Side-chain changes at the interface of a nanobody and a bacterial NifU domain protein

The starting design was a 122-residue nanobody modelled against a mostly helical surface of its target, a bacterial NIF system FeS cluster assembly NifU C-terminal domain-containing protein. All structures and outcomes described here were computed rather than measured.

Target sequence: MKPVMSEKAQLVAEDVAPEDREIADQIKDLLETRVRPAVAGDGGDIIFRGFRDGVVTLKMQGSCAGCPSSTATLKHGIENLLKHYIPEVQSVTQAA

Starting nanobody, numbered sequentially along the chain: QVQLQESGGGLVQAGGSLRLSCAASGTIISGYILGWYRQAPGKEREFVATITVKGFTRYADSVKGRFTISRDNAKNTVYLQMNSLKPEDTAVYYCAVETHSGSDPDRRDYYWGQGTQVTVSS

This is the structural model for those sequences.
């Protein structure tokens, strides 16, 4: 059953197991520090949506969201960044 | 213009302790990942420790449990507490501010300090 919040509030609850909260906080730290400044110059943004089974889920917004090749390049850059600092990260995927 | 000034190096006996400091000017470091690296004569510069904006730390295996990186954003300063020092810790120690590159989050660029010598005698 989907939460009512996901349809009305524009905010979606993060999909993170309680035991992974510290890893998720590290991921969000890196996204805020390294990724958001890198994409802001092009009018883009990213939102953390979850971390489960080694997979980080992000929502890409603005100029980042509309171009598949630019989105794929950014996704791989974020993936490499996160894997460098956080061994538990296996891959990054885009939320719908 | 960013400037990084290390201090606290010197000569110490094995088993001893030193605390390195790195004061930054020309930028506010609170928004950056900070690190310490070291270089022994004839060797390449090697990673020692990093600390993220929210304070998550990572260490080289050779120093884990003996060294502690910390940051004081109010003083615009990063520290390295070095305990249980060994002769193999002898090196010039550099602080670093990791910057972002424009649109490439995978690229790591650095501003470097001038370095401070740490010499550990047996």
């Amino acid at each position: 059953m989907k939460p009512v919040m996901s349809e009305k509030a524009q905010l979606v609850a993060e999909d993170v197991a309680p035991e992974d909260r510290e890893i998720a906080d590290q991921i969000k730290d890196l996204l805020e520090t390294r990724v958001r400044p890198a994409v802001a110059g092009d009018g883009g943004d990213i939102i953390f949506r979850g971390f489960r089974d080694g997979v980080v889920t992000l929502k890409m917004q603005g100029s980042c969201a509309g171009c598949p090749s630019s989105t794929a390049t950014l996704k791989h850059g974020i993936e490499n960044l996160l894997k460098h600092y956080i061994p538990e990260v296996q891959s990054v995927t885009q939320a719908a | 213009q960013v400037q990084l000034q290390e201090s606290g190096g010197g000569l110490v006996q094995a088993g001893g302790s030193l605390r390195l400091s790195c004061a930054a000017s020309g930028t506010i470091i609170s928004g950056y990942i900070l690190g310490w690296y070291r270089q022994a004569p004839g060797k390449e510069r090697e990673f020692v420790a990093t600390i993220t904006v929210k304070g998550f730390t990572r260490y080289a295996d050779s120093v884990k449990g003996r060294f502690t990186i910390s940051r004081d954003n109010a003083k615009n300063t990063v520290y390295l507490q070095m305990n249980s020092l060994k002769p193999e810790d002898t090196a010039v120690y550099y602080c670093a501010v990791e910057t972002h590159s424009g649109s490439d989050p995978d690229r790591r660029d650095y501003y470097w300090g001038q370095g401070t010598q740490v010499t550990v005698s047996s």

The nanobody's CDR2 lay along target residues Asp25 to Thr33, and its CDR1 residue Ile33 rested against target Arg34 and Tyr85. CDR3 reached those same two residues and the helix running from Leu74 to His84. Each trial made one change to the nanobody and was compared with the reference, the best design up to that point.

The first trial, Pro105Ala, altered a CDR3 proline that lay against target Leu74, Gly77 and Ile78. The model predicted impaired binding and could not place the variant reliably. The ring probably both filled this nonpolar patch and stiffened the loop.

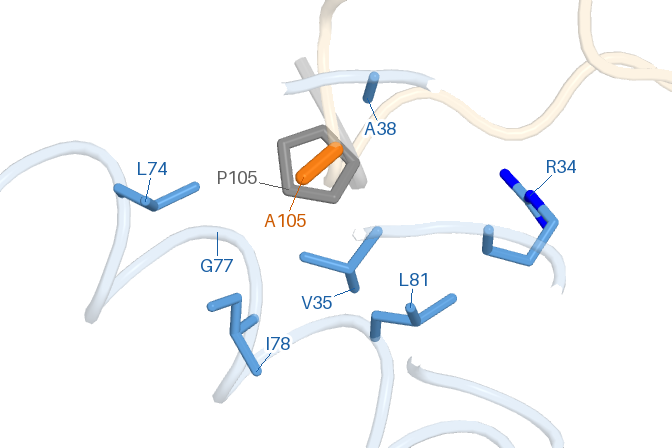
Pro105Ala near target Leu74, Gly77 and Ile78, with the old side chain gray, the new one orange and target residues blue. These views use one predicted model apiece and draw its polar contacts as dashes; the discussion ignores those that don't recur across predictions.

Lys54Gly removed a CDR2 side chain that rested on target Asp29, to which its backbone was hydrogen-bonded. The prediction was a gain, and this design became the reference. The backbone bond survived, suggesting that the side chain was dispensable and that glycine let the loop settle more easily.

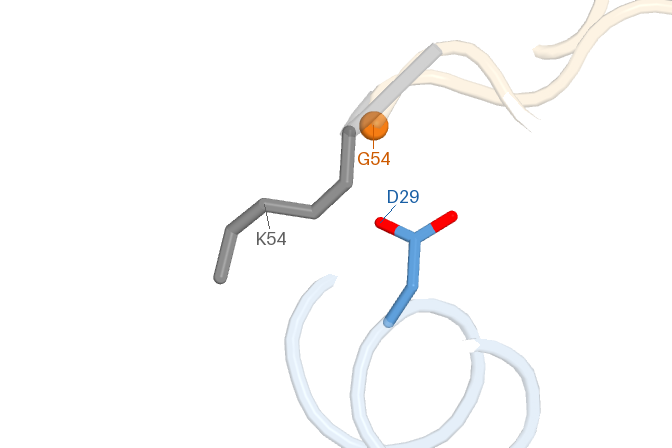
Lys54Gly beside target Asp29.

Ser103Arg lengthened a CDR3 residue that only grazed target Ala38 and Asp42. It was computed to be a neutral change. The arginine formed a salt bridge with Asp42, but nanobody Arg58 lost contacts with target His84 and Tyr85, which may have cancelled the benefit.

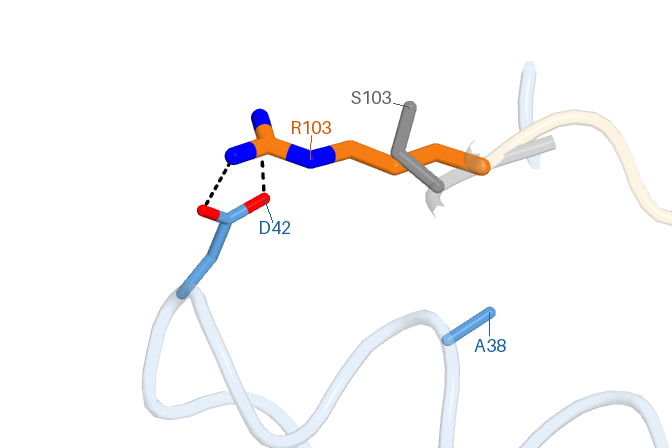
Ser103Arg with target Ala38 and Asp42.

Pro105Asn put an amide in place of the ring lying on target Leu74 and Gly77. Once introduced, it greatly impaired predicted binding, and no dependable pose emerged. A polar group presumably suited this nonpolar patch even less than alanine did.

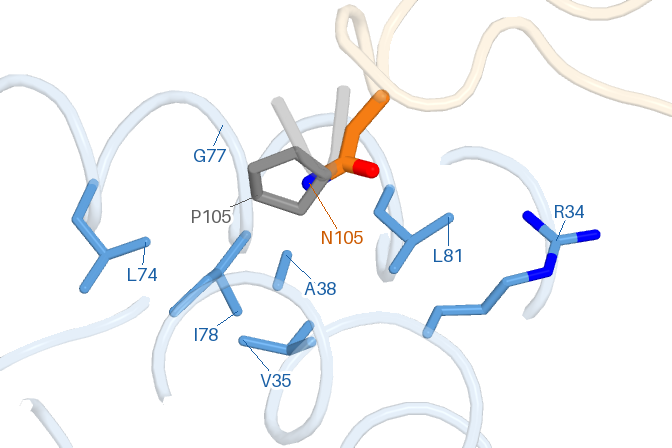
Pro105Asn near target Leu74, Gly77 and Ile78.

Arg58Ser shortened a CDR2 arginine that hydrogen-bonded to the backbone of target His84 and Tyr85 and leaned on Tyr85. Weaker binding was computed, with an uncertain placement. Serine was probably too short to reach the backbone at this helix end.

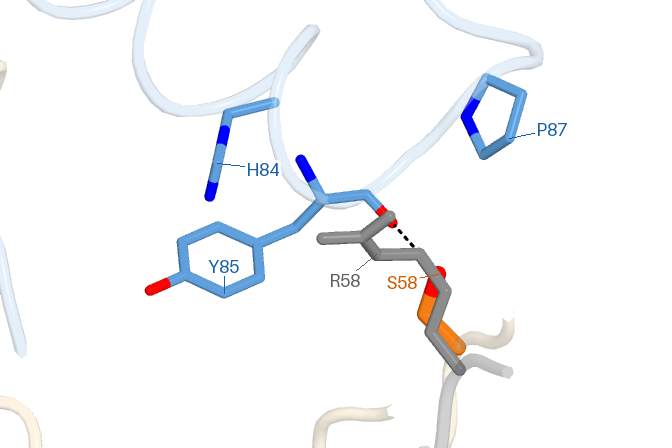
Arg58Ser with target His84, Tyr85 and Pro87.

Arg58Trp replaced the same hydrogen-bonding arginine with a large aromatic residue. Modelled binding came out weaker than for the reference, again without a settled pose. Bulk apparently could not substitute for a flexible, positively charged hydrogen-bond donor.

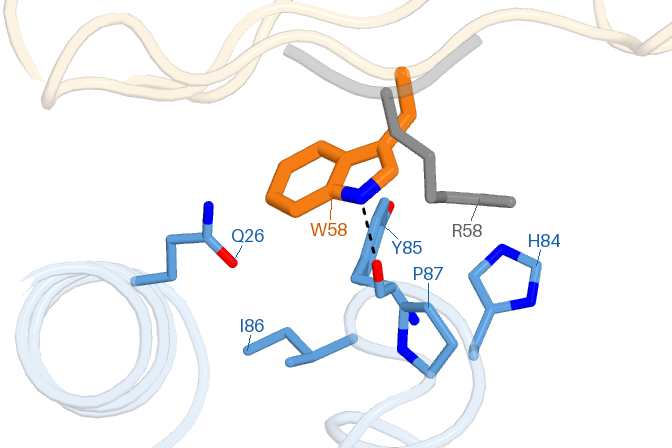
Arg58Trp near target Gln26, His84, Tyr85 and Ile86.

His100Trp enlarged a CDR3 ring that lay against target Arg34. The model indicated essentially unaltered binding. Tryptophan kept that contact, and nanobody Ser103 gained a hydrogen bond to target Asp42. Either ring seemed an adequate partner for the arginine.

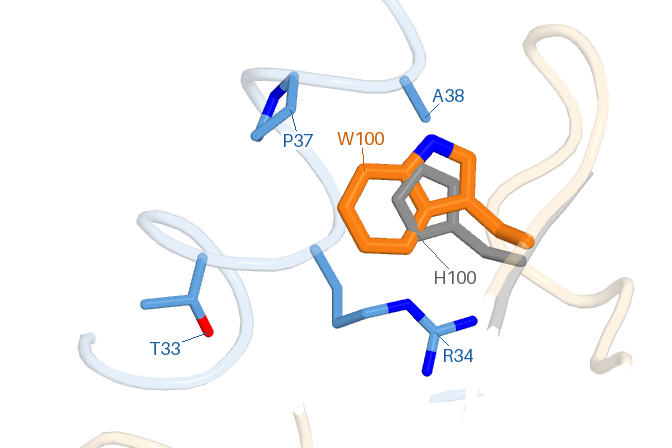
His100Trp with target Thr33, Arg34, Pro37 and Ala38.

Gly54Asp added an acidic side chain where the nanobody backbone bonded to target Asp29. The prediction was a large loss, and the complex could not be modelled with confidence. Repulsion between the neighbouring carboxylates was a likely contributor.

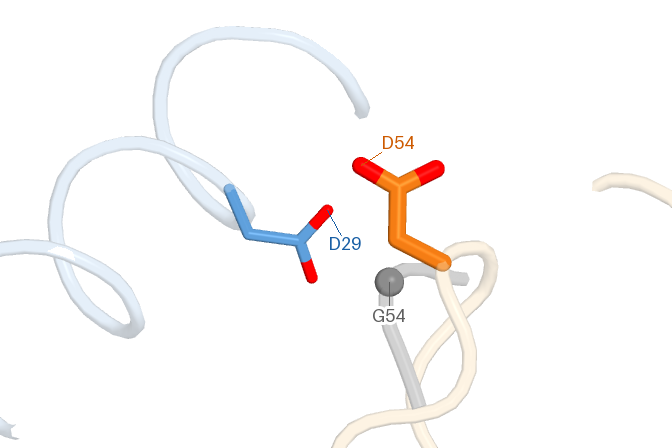
Gly54Asp beside target Asp29.

Tyr110Leu replaced a CDR3 tyrosine that merely brushed target His84. The computed result was a setback. Leucine made no consistent contact with the target, but so small a lost contact hardly explained the outcome.

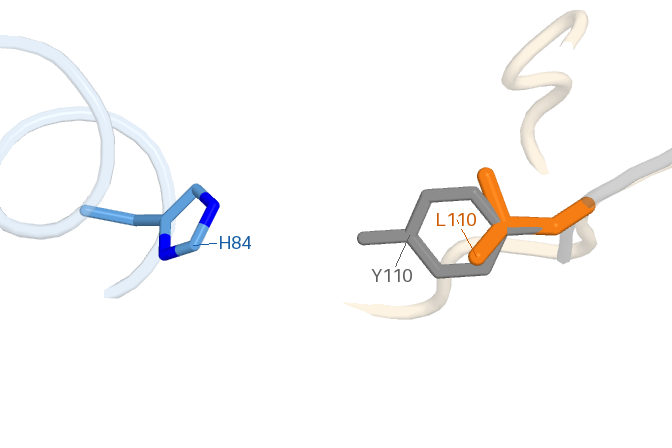
Tyr110Leu near target His84.

Gly54Phe placed an aromatic ring on the residue whose backbone bonded to target Asp29. This change severely impaired predicted binding and left the pose unresolved. Taken with the lysine and aspartate results, it suggested that any side chain here was a burden, with flexible, positive lysine the best tolerated.

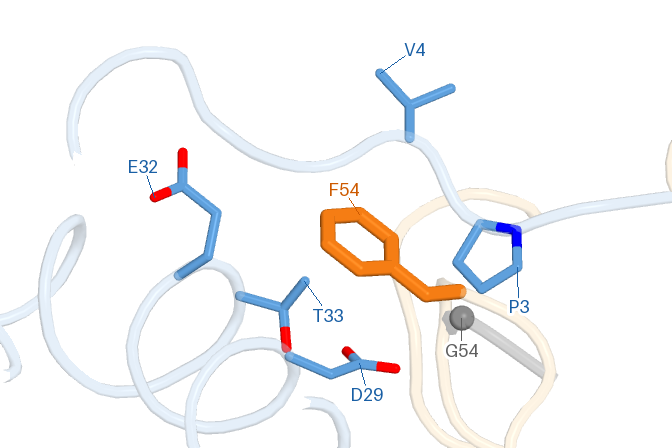
Gly54Phe near target Asp29, Glu32 and Thr33.

Val53Thr swapped a methyl for a hydroxyl on the CDR2 residue touching target Thr33. The calculation gave weaker binding. The contact persisted and the shape was similar, so the cost probably came from putting a polar group into a nonpolar contact.

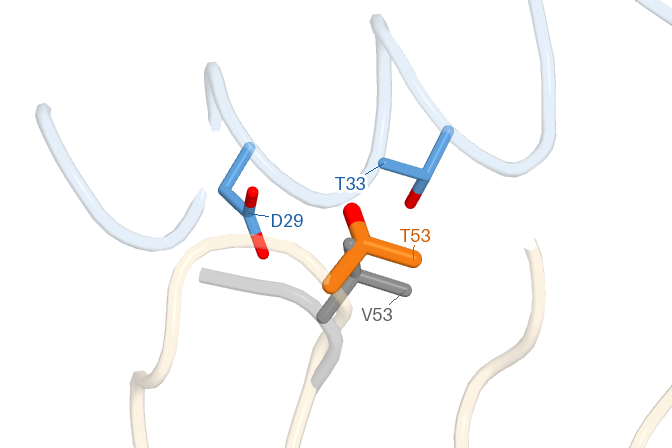
Val53Thr with target Asp29 and Thr33.

His100Glu exchanged the ring against target Arg34 for a carboxylate. Predicted binding came out below that of the reference, and no reliable arrangement was found. Despite the complementary charge, this position seemed to prefer a ring, whether histidine or tryptophan.

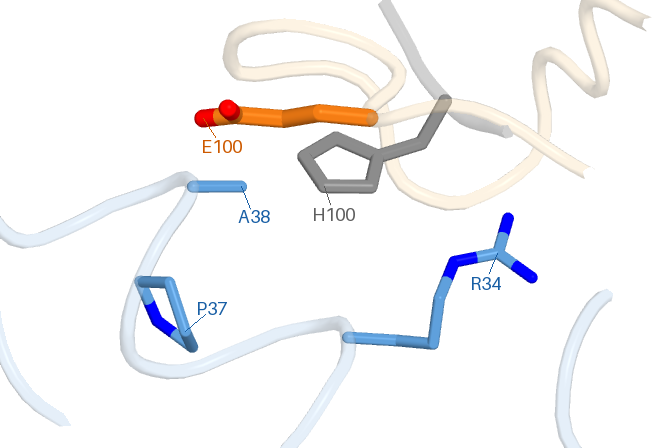
His100Glu with target Arg34, Pro37 and Ala38.

Gly102Thr added a branched side chain to a CDR3 residue in marginal contact with target Ala38. The model reported impaired binding. Threonine only skimmed Pro37, Ala38 and Val39, while nanobody Pro105 gained contact with target Val35. These contacts did not explain the loss, though the loop may have needed glycine's freedom.

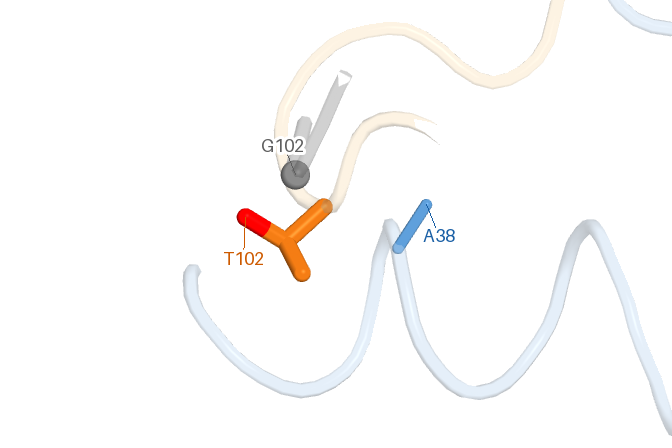
Gly102Thr beside target Ala38.

Pro105Asp brought a charge to the position resting on target Leu74 and Gly77. A large loss was predicted, with no trustworthy pose. All the replacements thus pointed to a need for proline's ring, with polar ones likely paying an extra cost for shedding water.

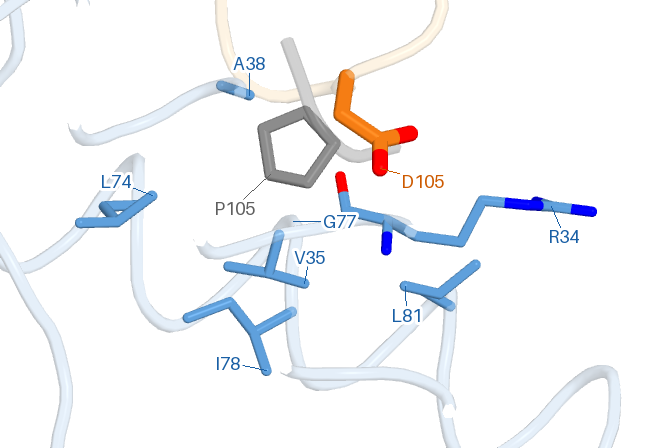
Pro105Asp near target Leu74, Gly77 and Ile78.

Thr50Leu enlarged a CDR2 residue that scarcely reached target Tyr85. In the model it proved neutral. Leucine settled against Tyr85, but nanobody Arg58 lost its hydrogen bond to the target His84 backbone, perhaps trading one interaction for another.

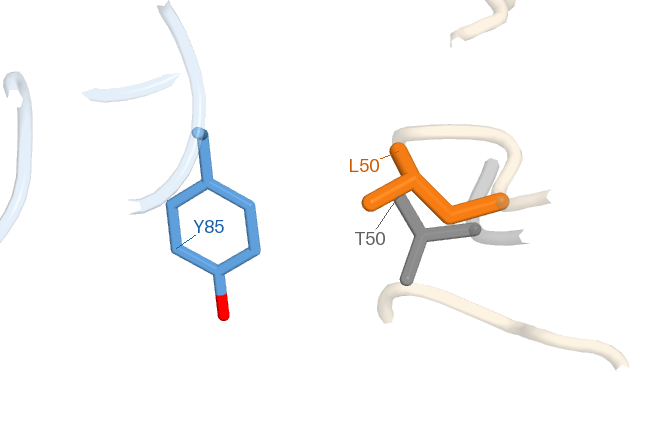
Thr50Leu beside target Tyr85.

Glu98Asp shortened a CDR3 acid that, in the reference, touched and hydrogen-bonded to target Tyr85. It greatly improved predicted binding and was carried forward alongside Gly54. Aspartate kept the hydrogen bond and formed a salt bridge with target Arg34, a pairing the glutamate had shown in the starting design but no longer made. Nanobody Ile33 gained contact with target Leu30, while Arg58 exchanged its His84 bond and Tyr85 packing for a bond to Gln26 and contact with Ile86. The shorter side chain probably held its charge in a better position and let the surfaces fit more closely.

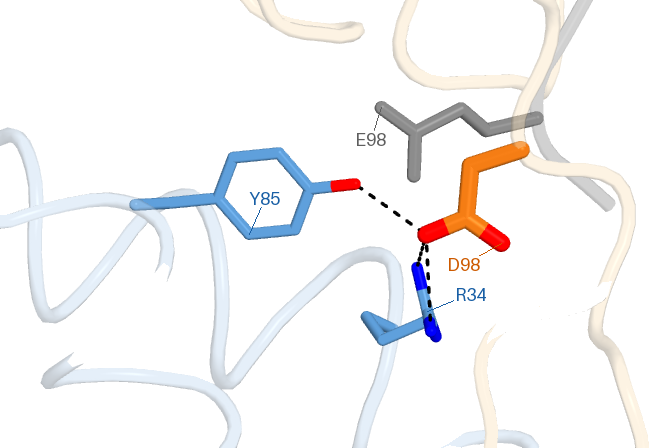
Glu98Asp with target Arg34 and Tyr85.

Thr52Met replaced a CDR2 threonine that hydrogen-bonded to target Asp29. Tighter binding was computed, and the variant became the reference. Methionine gave up that bond but nestled against Gln26, Leu30 and Ile86, while nanobody Arg58 gained a bond to the target Tyr85 backbone and lost contact with Pro87. Covering this largely nonpolar surface apparently outweighed the lost hydrogen bond.

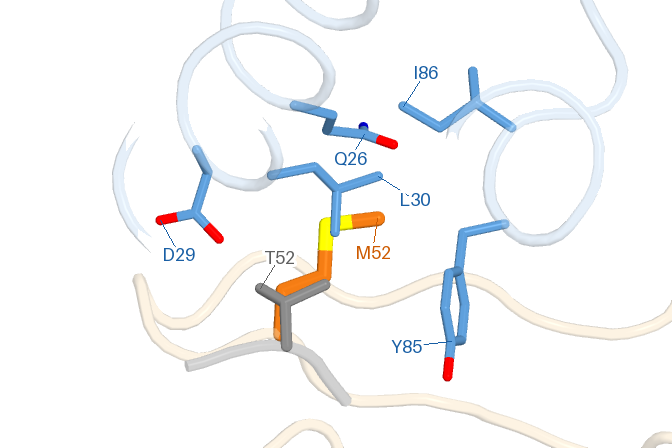
Thr52Met with target Gln26, Asp29, Leu30 and Ile86.

Arg108Ser trimmed a CDR3 side chain lying across target His84 and Tyr85. Predicted binding came out about equal to that of the reference. Serine only grazed target Arg34, nanobody Arg58 lost its Tyr85 backbone bond, and Pro105 traded target Gly77 for Val35. The arginine's packing seemed to contribute little overall.

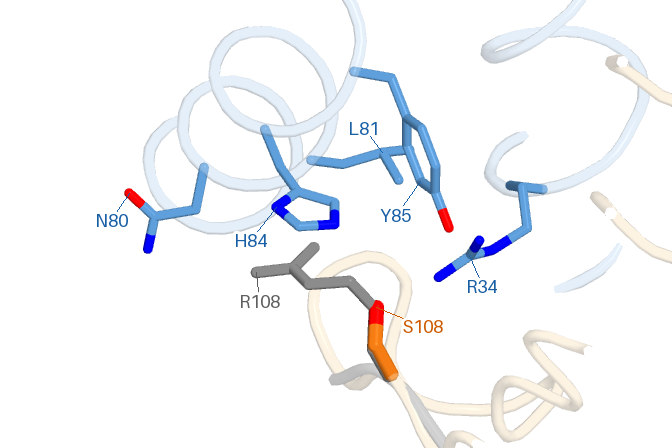
Arg108Ser with target Arg34, His84 and Tyr85.

Asp106Thr removed a CDR3 charge that touched target Gly77 and Asn80 and hydrogen-bonded to the latter. The model showed no appreciable difference in binding. Threonine lay against Gly77 and Ile78, while nanobody Pro105 moved from target Leu74 and Gly77 to Val35 and Ala38, gaining a backbone bond to Arg34. The loop appeared to find an equivalent seating.

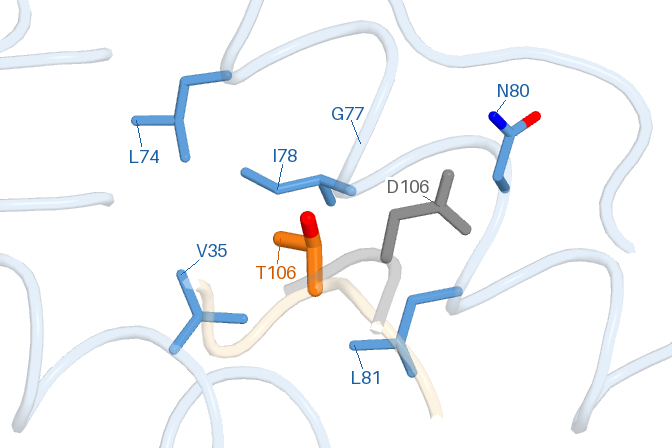
Asp106Thr with target Gly77, Ile78 and Asn80.

The best design overall was Thr52Met + Lys54Gly + Glu98Asp. Its predicted binding was far better than that of the starting design, although the interface was modelled with only moderate confidence.

Final nanobody: QVQLQESGGGLVQAGGSLRLSCAASGTIISGYILGWYRQAPGKEREFVATIMVGGFTRYADSVKGRFTISRDNAKNTVYLQMNSLKPEDTAVYYCAVDTHSGSDPDRRDYYWGQGTQVTVSS

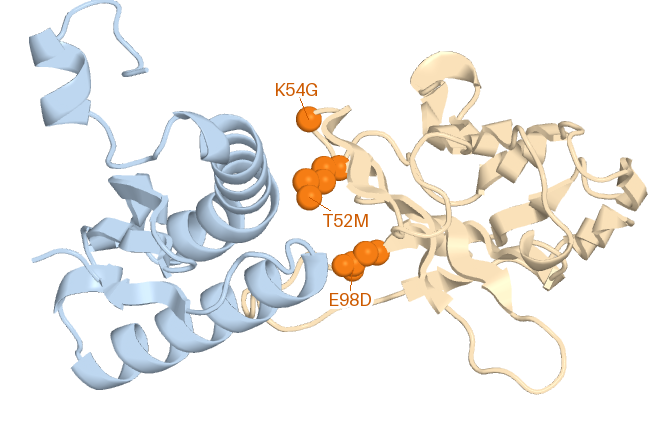
The final complex, with the target pale blue, the nanobody pale orange and the side chains differing from the start as orange spheres.

Taken together, the predictions favored a binder with a short acid at position 98 bridging target Arg34 and Tyr85, and a long nonpolar side chain at 52 covering target Gln26, Leu30 and Ile86. They also favored glycine at 54 with its backbone bonded to target Asp29, valine at 53 against target Thr33, a ring at 100 against target Arg34, and proline at 105 on the target's Leu74, Gly77 and Ile78 patch. Arginine was preferred at 58, where it finally engaged target Gln26, the Tyr85 backbone, Ile86 and Glu88. Gly102 and Tyr110 were best retained, the latter ending up hydrogen-bonded to target His84 and Tyr85, whereas positions 50, 103, 106 and 108 tolerated the substitutions tried. The models argued most strongly against acidic or aromatic side chains at 54 and polar ones at 105, and also against a hydroxyl at 53 or an acid at 100.